# Fitting an antibody Fv to an E2F/DP winged-helix domain

A tryptophan on a β-strand, almost at the end of the chain, marks this site on an E2F/DP family winged-helix DNA-binding domain-containing protein from Otomorpha. Helices and loops supply the rest of the surface. All structures and binding effects here are computed, not measured.

Target: THTHTTEPHFAWHYRCDVSLWKLTKRFMELFCMAPDGILDLKEATQKLGTHKRRVYDITNVLFGIDVIQKESANKIKWS

Starting Fv: VH: EVQLQQSGAELVKPGASVKLSCTASGFRLSIYDIHWVKQRPEQGLEWIGRILTFVDSKKYDPKFQGKATITADTSSNTAYLQLSSLTSEDTAVYYCARTPGRFYWGQGTTLTVSS VL: DIVLTQSQKFMSTSVGDRVSVTCKASQNVGNELAWYQQKPGQSPKALIYSVSKRYSGVPDRFTGSGSGTDFTLTISNVQSEDLAEYFCQQYDPNLMTFGGGTKLEIK

This is the structural model for those sequences.
Amino acid sequence: THTHTTEPHFAWHYRCDVSLWKLTKRFMELFCMAPDGILDLKEATQKLGTHKRRVYDITNVLFGIDVIQKESANKIKWS
Amino acid sequence: EVQLQQSGAELVKPGASVKLSCTASGFRLSIYDIHWVKQRPEQGLEWIGRILTFVDSKKYDPKFQGKATITADTSSNTAYLQLSSLTSEDTAVYYCARTPGRFYWGQGTTLTVSS
Amino acid sequence: DIVLTQSQKFMSTSVGDRVSVTCKASQNVGNELAWYQQKPGQSPKALIYSVSKRYSGVPDRFTGSGSGTDFTLTISNVQSEDLAEYFCQQYDPNLMTFGGGTKLEIK
Repeated sequence: THTHTTEPHFAWHYRCDVSLWKLTKRFMELFCMAPDGILDLKEATQKLGTHKRRVYDITNVLFGIDVIQKESANKIKWS
Repeated sequence: EVQLQQSGAELVKPGASVKLSCTASGFRLSIYDIHWVKQRPEQGLEWIGRILTFVDSKKYDPKFQGKATITADTSSNTAYLQLSSLTSEDTAVYYCARTPGRFYWGQGTTLTVSS
Repeated sequence: DIVLTQSQKFMSTSVGDRVSVTCKASQNVGNELAWYQQKPGQSPKALIYSVSKRYSGVPDRFTGSGSGTDFTLTISNVQSEDLAEYFCQQYDPNLMTFGGGTKLEIK
């Protein structure tokens, strides 16, 4: 596990059910290869094969722990 | 300033194992990802794999599975590449690099496998 | 597996010239293509992402173009500091591959 200096990560992990956690891992893997650090949420929703509400559940938590910021409509940027 | 400081050159014998390190400064490994890339003059750049510490995920190019093990220690802000059962084919420069965003590369570590 | 082929291993040019480095993908990679520069004795440096977008600090004489399977890095008004090896790179969520490289010599 990570140290408590990464507490936003641990707080996120403990607050998700298993299904949302699996979706979150796939979401973050899309970010890993984002060469400008920007992810299009419409594209992410399509690639994940899920509902936009599930993607918003993920991004709301990530916003809440300051890991991402809004870049523009439907686009988020890694902090 | 973002920096990845890699460990020094290694000279090792065939059959041994080695553990290379990559220490990050200017950012936290707990929220960024580290990739490892092998470079040989005739074979160019080969992606080995990456570690996504935020969600506890690792991925490797199939040809490095069984050869390479990527780990990270967030308390020391250091990522590691362990290479096992070394042969002359493992002689190369090994780079670590950070994502998401622009790939920021470490300076490289030269590994020489020789009798 | 995606294979990136840079058909010319070596290219020679002069200061002020315009050169083009080509990269052909074995299958359609969409816009997930980047270009790297590696100067002698240095680690690689990312120049271009998403086919044609320059990273901050990259001179505008470096331009990327192409689509589908055929991609080009063009260096206009070549400078002596452009002596380097240039690599294309394909990226997606699960795999990253590099072209074999093109060494540019300046005469």

Numbering runs sequentially along each chain. Each candidate is built on, and compared with, the best design so far, called the working design.

## 1. Heavy-chain Y32Q and S57Y

Tyr32 lies against target Trp78 and hydrogen-bonds to the Ser79 backbone, while Ser57 bonds to target Glu29. The mutations leave the predicted hold much looser, with no reliable pose. Losing the ring or crowding Glu29 could be responsible.

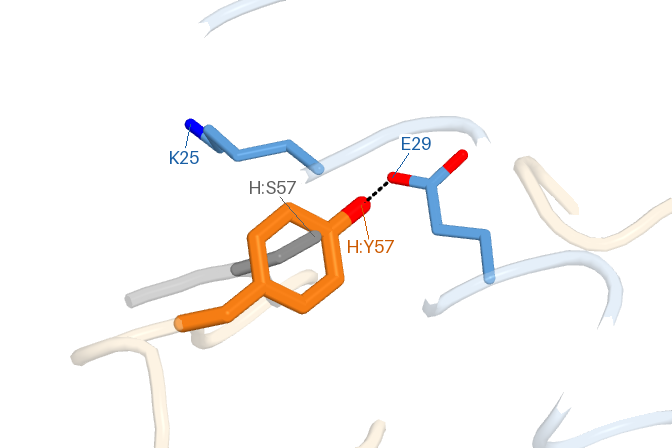
Heavy-chain S57Y by target Lys25 and Glu29, with the old side chain gray, the new orange and the target blue. Dashes in these pictures mark polar contacts in a single prediction; the discussion ignores those that don't recur across predictions.

## 2. Heavy-chain L52Y and P100I

Leu52 rests on target Met28, Glu29 and Cys32, and Pro100 on Phe31 and Trp78. This variant is probably a far weaker binder. Its placement is uncertain; tyrosine may be too large, or CDR-H3 may need proline's rigidity.

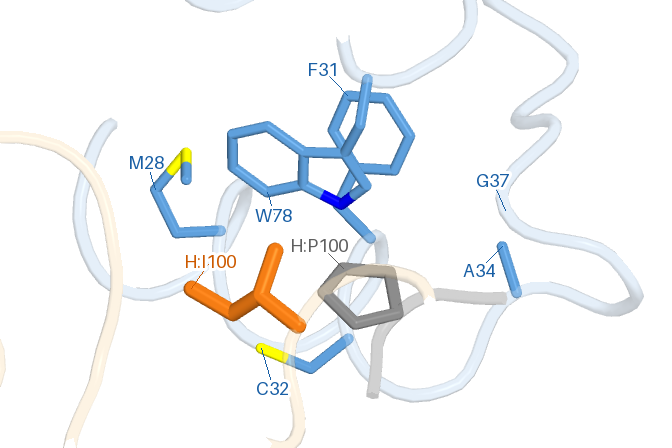
Heavy-chain P100I near target Phe31, Cys32 and Trp78.

## 3. Heavy-chain T53A and F54L

Thr53 grazes target His9, while Phe54 covers His9, Met28, Leu62, Ile65 and Val67. The mutations leave predicted binding about where it was, and are dropped. Leu54 keeps only Met28, but new hydrogen bonds from heavy-chain Arg28 and Asp56 to target Ile65 and Lys25 may compensate.

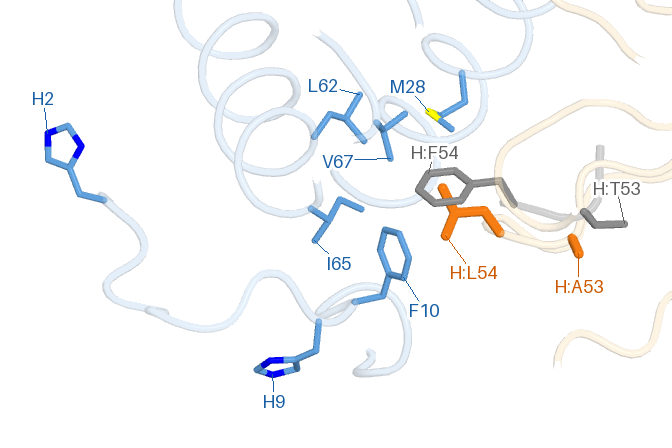
Heavy-chain F54L and T53A near target His9, Met28, Leu62, Ile65 and Val67.

## 4. Heavy-chain S30V, V55I and G101L

Ser30 has no steady partner, Val55 meets target Trp21, Lys25 and Met28, and Gly101 pairs backbones with Ala34. The modelled interaction is greatly weakened, and no dependable pose emerges. I suspect leucine disturbs the backbone pairing, though all three mutations add bulk.

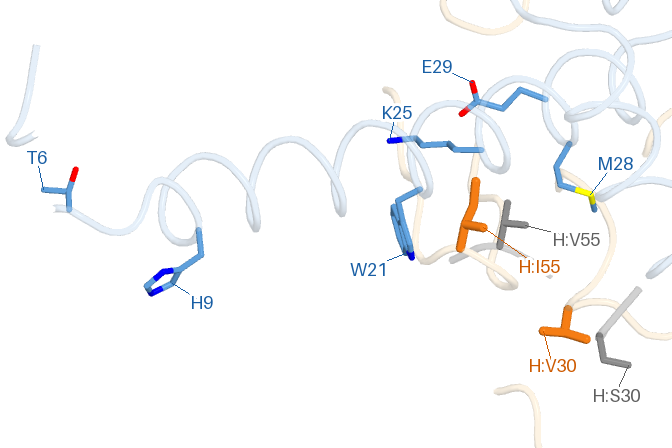
Heavy-chain V55I and S30V near target His9, Trp21, Lys25 and Met28.

## 5. Heavy-chain F103M and light-chain E32Y

Phe103 makes no lasting target contact, and Glu32 forms a salt bridge with target Lys47. The predicted hold tightens, and this becomes the working design. Tyr32 hydrogen-bonds to both Glu43 and Lys47, so a neutral hydroxyl may suit these opposite charges better than an acid. Met103 stays off the target but could help indirectly.

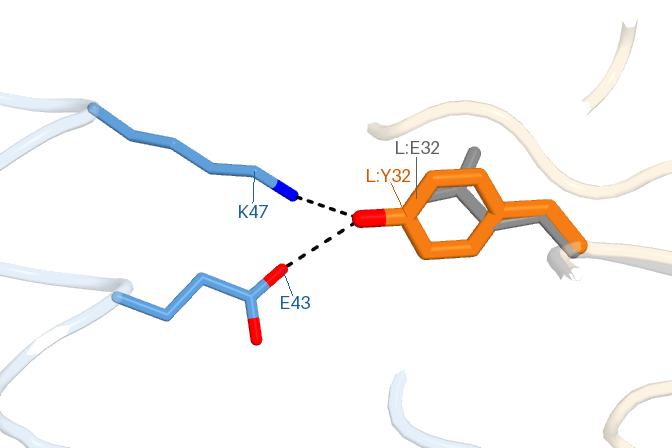
Light-chain E32Y with target Glu43 and Lys47.

## 6. Light-chain N94D and M96V

In CDR-L3, Asn94 brushes target Glu29 and Met33, and Met96 leans on Met33. The variant is probably an equally good binder and is set aside. Val96 still reaches Met33, but Asp94 finds no partner for its charge.

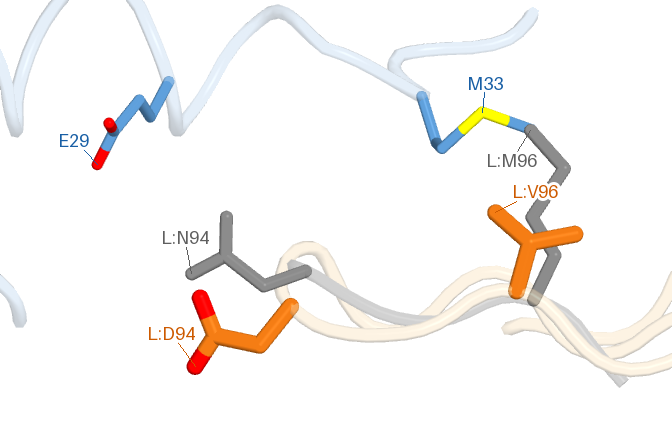
Light-chain M96V and N94D near target Glu29 and Met33.

## 7. Heavy-chain I31L and light-chain N94D

Ile31 bonds through its backbone to target Trp78, and Asn94 skims Glu29 and Met33. Predicted binding hardly moves, so neither mutation is kept. Leu31 retains the bond and adds target Val67, a gain perhaps offset by contacts lost at Trp21, Glu29 and Glu43. Asp94 remains unpaired.

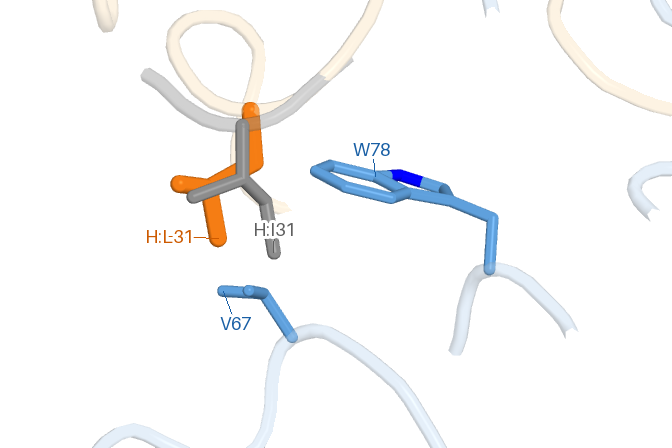
Heavy-chain I31L near target Val67 and Trp78, with the old binder laid onto the new pose.

## 8. Heavy-chain Y32M and V55Q

Tyr32 engages target Trp78 and Ser79, while Val55 sits against Trp21, Lys25 and Met28. The computed interaction is severely weakened. Without a trustworthy pose, I can only suggest that methionine replaces the ring poorly, or that glutamine is too polar for valine's patch.

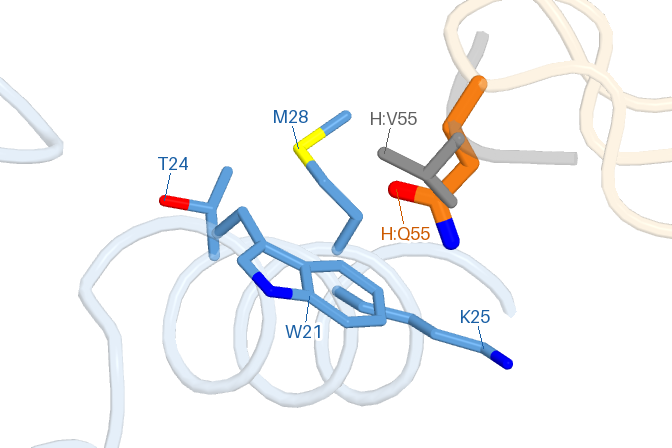
Heavy-chain V55Q near target Trp21, Lys25 and Met28.

## 9. Light-chain Y55I and Y91V

Both tyrosines press on target Pro35, and Tyr55 also bonds to its backbone. The mutations leave the predicted hold far looser. Ile55 loses steady contact and Val91 touches target Cys32 instead. Aromatic faces pack well against proline, so removing both probably undoes its cradle.

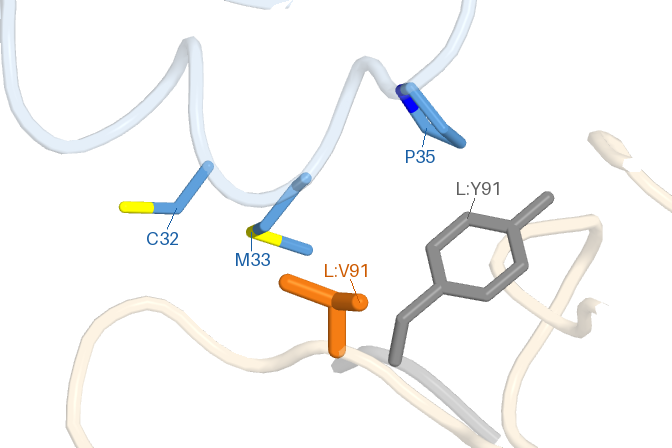
Light-chain Y91V near target Cys32, Met33 and Pro35.

## 10. Heavy-chain R50F and G101V, light-chain M96L

Arg50 touches target Cys32, Gly101 bonds to the Ala34 backbone, and Met96 contacts Met33. This is probably a much weaker binder, and it cannot be placed with confidence. Branched valine may distort the glycine's backbone, although its effect is not isolated.

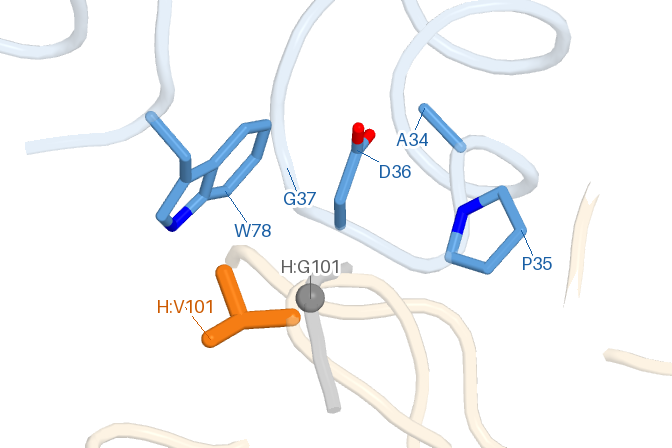
Heavy-chain G101V near target Ala34, Pro35, Asp36, Gly37 and Trp78.

## 11. Heavy-chain Y32F and T99Q, light-chain Y32L

Heavy-chain Tyr32 contacts target Trp78 and Ser79, Thr99 bonds to the Cys32 backbone, and light-chain Tyr32 bonds to Glu43 and Lys47. Predicted binding shifts sharply for the worse. Phe32 keeps Trp78, but Gln99 only grazes the target and Leu32 disengages. Losing all three hydroxyls, with their hydrogen bonds, is the likely cost.

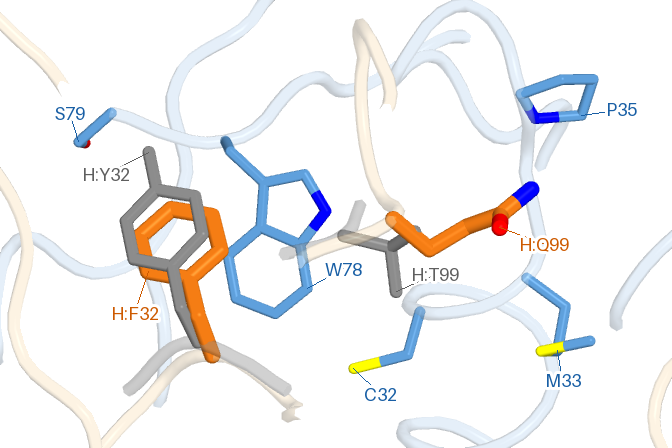
Heavy-chain Y32F and T99Q near target Cys32, Trp78 and Ser79.

## 12. Heavy-chain D33A and K58T, light-chain D92G

Asp33 abuts target Cys32, Lys58 has no steady partner, and Asp92 just reaches Met33. The modelled interaction is strengthened, and all three enter the working design. Ala33 keeps Cys32, which heavy-chain Pro100 now contacts too, while Thr58 and Gly92 add no contacts. Removing charge beside the nonpolar Cys32 and Met33 plausibly makes their burial cheaper.

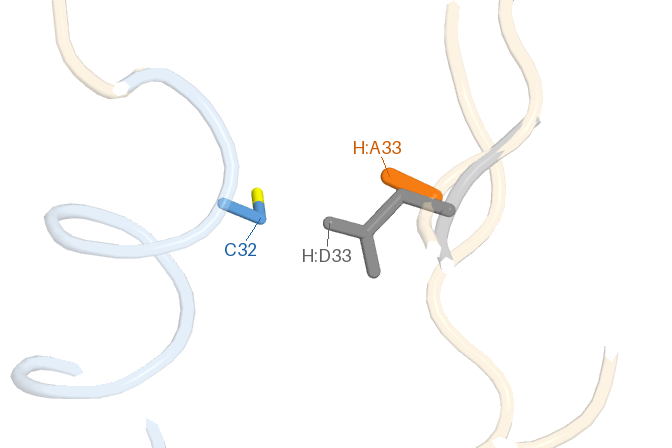
Heavy-chain D33A by target Cys32, with the old binder laid onto the new pose.

## 13. Heavy-chain R50Y, F54G and P100T

Arg50 now only skirts target Glu29 and Cys32. Phe54 covers Met28, Leu62, Ile65 and Val67, and Pro100 meets Cys32 and Trp78. The predicted hold is much looser. Tyr50 reaches Cys32 and Met33, and Thr100 bonds to the Phe31 backbone, but Gly54 vacates the hydrophobic patch. The pose shifts and heavy-chain Thr99 and Gly101 lose their hydrogen bonds, which probably outweighs the gains.

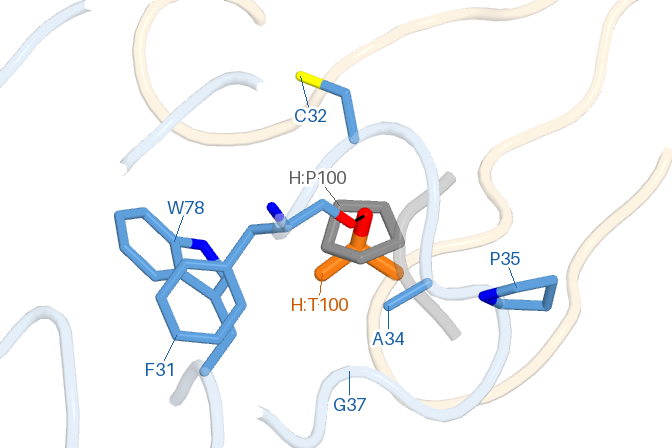
Heavy-chain P100T near target Phe31, Cys32 and Trp78.

## 14. Heavy-chain H35I and D56S, light-chain Y49E

His35 touches target Met33, Asp56 bonds through its backbone to Lys25, and framework Tyr49 lies on Pro35 and Asp36. The variant probably binds equally well and is not retained. Each replacement keeps those contacts, although Glu49 brings like charge near Asp36. Extra packing on Met33 by heavy-chain Trp47 and Arg50 may balance that and hydrogen bonds lost elsewhere.

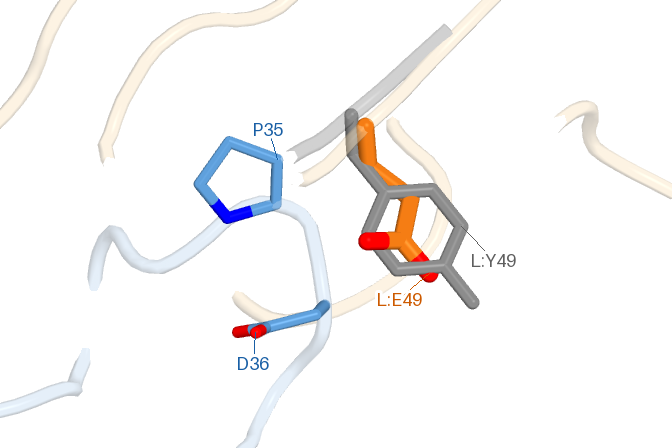
Light-chain Y49E by target Pro35 and Asp36, with the old binder laid onto the new pose.

## 15. Heavy-chain P100V and G101Y

Pro100 nestles against target Cys32 and Trp78, and Gly101 pairs with the Ala34 backbone. The mutations shift predicted binding very unfavorably. Val100 loses contact, while Tyr101 lies on Asp36 and Gly37 without the backbone bond. The bulkier loop apparently cannot seat as closely.

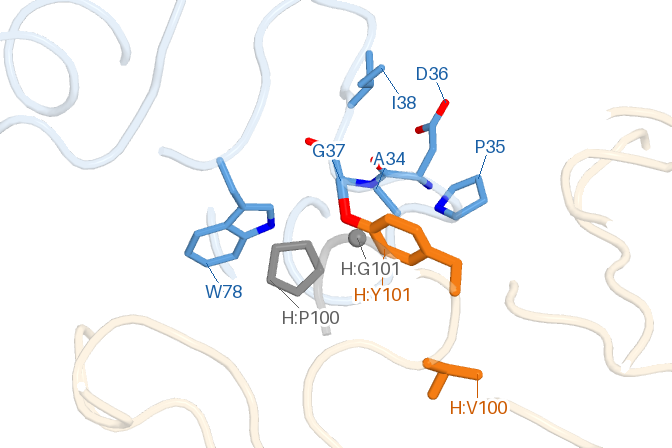
Heavy-chain G101Y and P100V near target Ala34, Asp36, Gly37 and Trp78, with the old binder laid onto the new pose.

## 16. Light-chain N94D and M96V

Asn94 now has no steady contact, and Met96 still rests on target Met33. The computed interaction is strengthened, and both mutations are kept. Asp94 forms a salt bridge with target Arg26 despite nearby Glu29, while Val96 only brushes Met33. The same pair was neutral in candidate 6, so the mutations from candidate 12 seem to matter; perhaps Gly92 lets the loop turn toward Arg26.

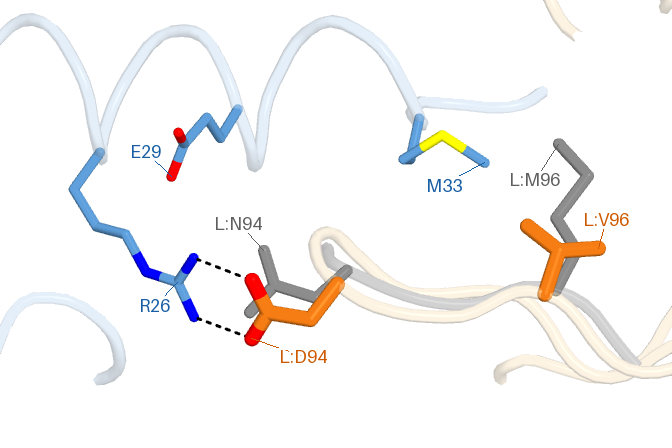
Light-chain N94D and M96V near target Arg26, Glu29 and Met33.

## What the target wants

The best design is candidate 16, carrying heavy-chain D33A, K58T and F103M with light-chain E32Y, D92G, N94D and M96V. Its interface is confidently modelled, and it is predicted to bind far better than the start.

Final Fv: VH: EVQLQQSGAELVKPGASVKLSCTASGFRLSIYAIHWVKQRPEQGLEWIGRILTFVDSTKYDPKFQGKATITADTSSNTAYLQLSSLTSEDTAVYYCARTPGRMYWGQGTTLTVSS VL: DIVLTQSQKFMSTSVGDRVSVTCKASQNVGNYLAWYQQKPGQSPKALIYSVSKRYSGVPDRFTGSGSGTDFTLTISNVQSEDLAEYFCQQYGPDLVTFGGGTKLEIK

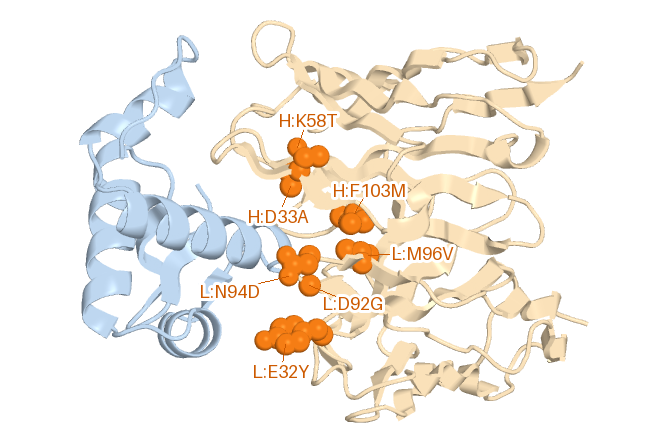
The final complex, target pale blue and binder pale orange, with side chains that differ from the start as orange spheres.

The predictions favor a compact CDR-H3 following the target backbone from Cys32 to Pro35, with heavy-chain Thr99, Gly101 and Arg102 hydrogen-bonding and Pro100 against Trp78. Rings flank it: heavy-chain Tyr32 on target Trp78, and light-chain Tyr55 and Tyr91 on Pro35. Hydrophobic heavy-chain Leu52, Phe54 and Val55 cover the surface around target Met28, with leucine apparently tolerable at 54.

They also favor a small, neutral heavy-chain residue 33 by target Cys32, light-chain Tyr32 between Glu43 and Lys47, and an acid at light-chain 94, provided it reaches Arg26.

They argue against replacing heavy-chain Pro100, enlarging Gly101, or stripping the tyrosines from target Trp78 and Pro35. Every candidate carries several mutations, so these preferences remain inferences from combinations.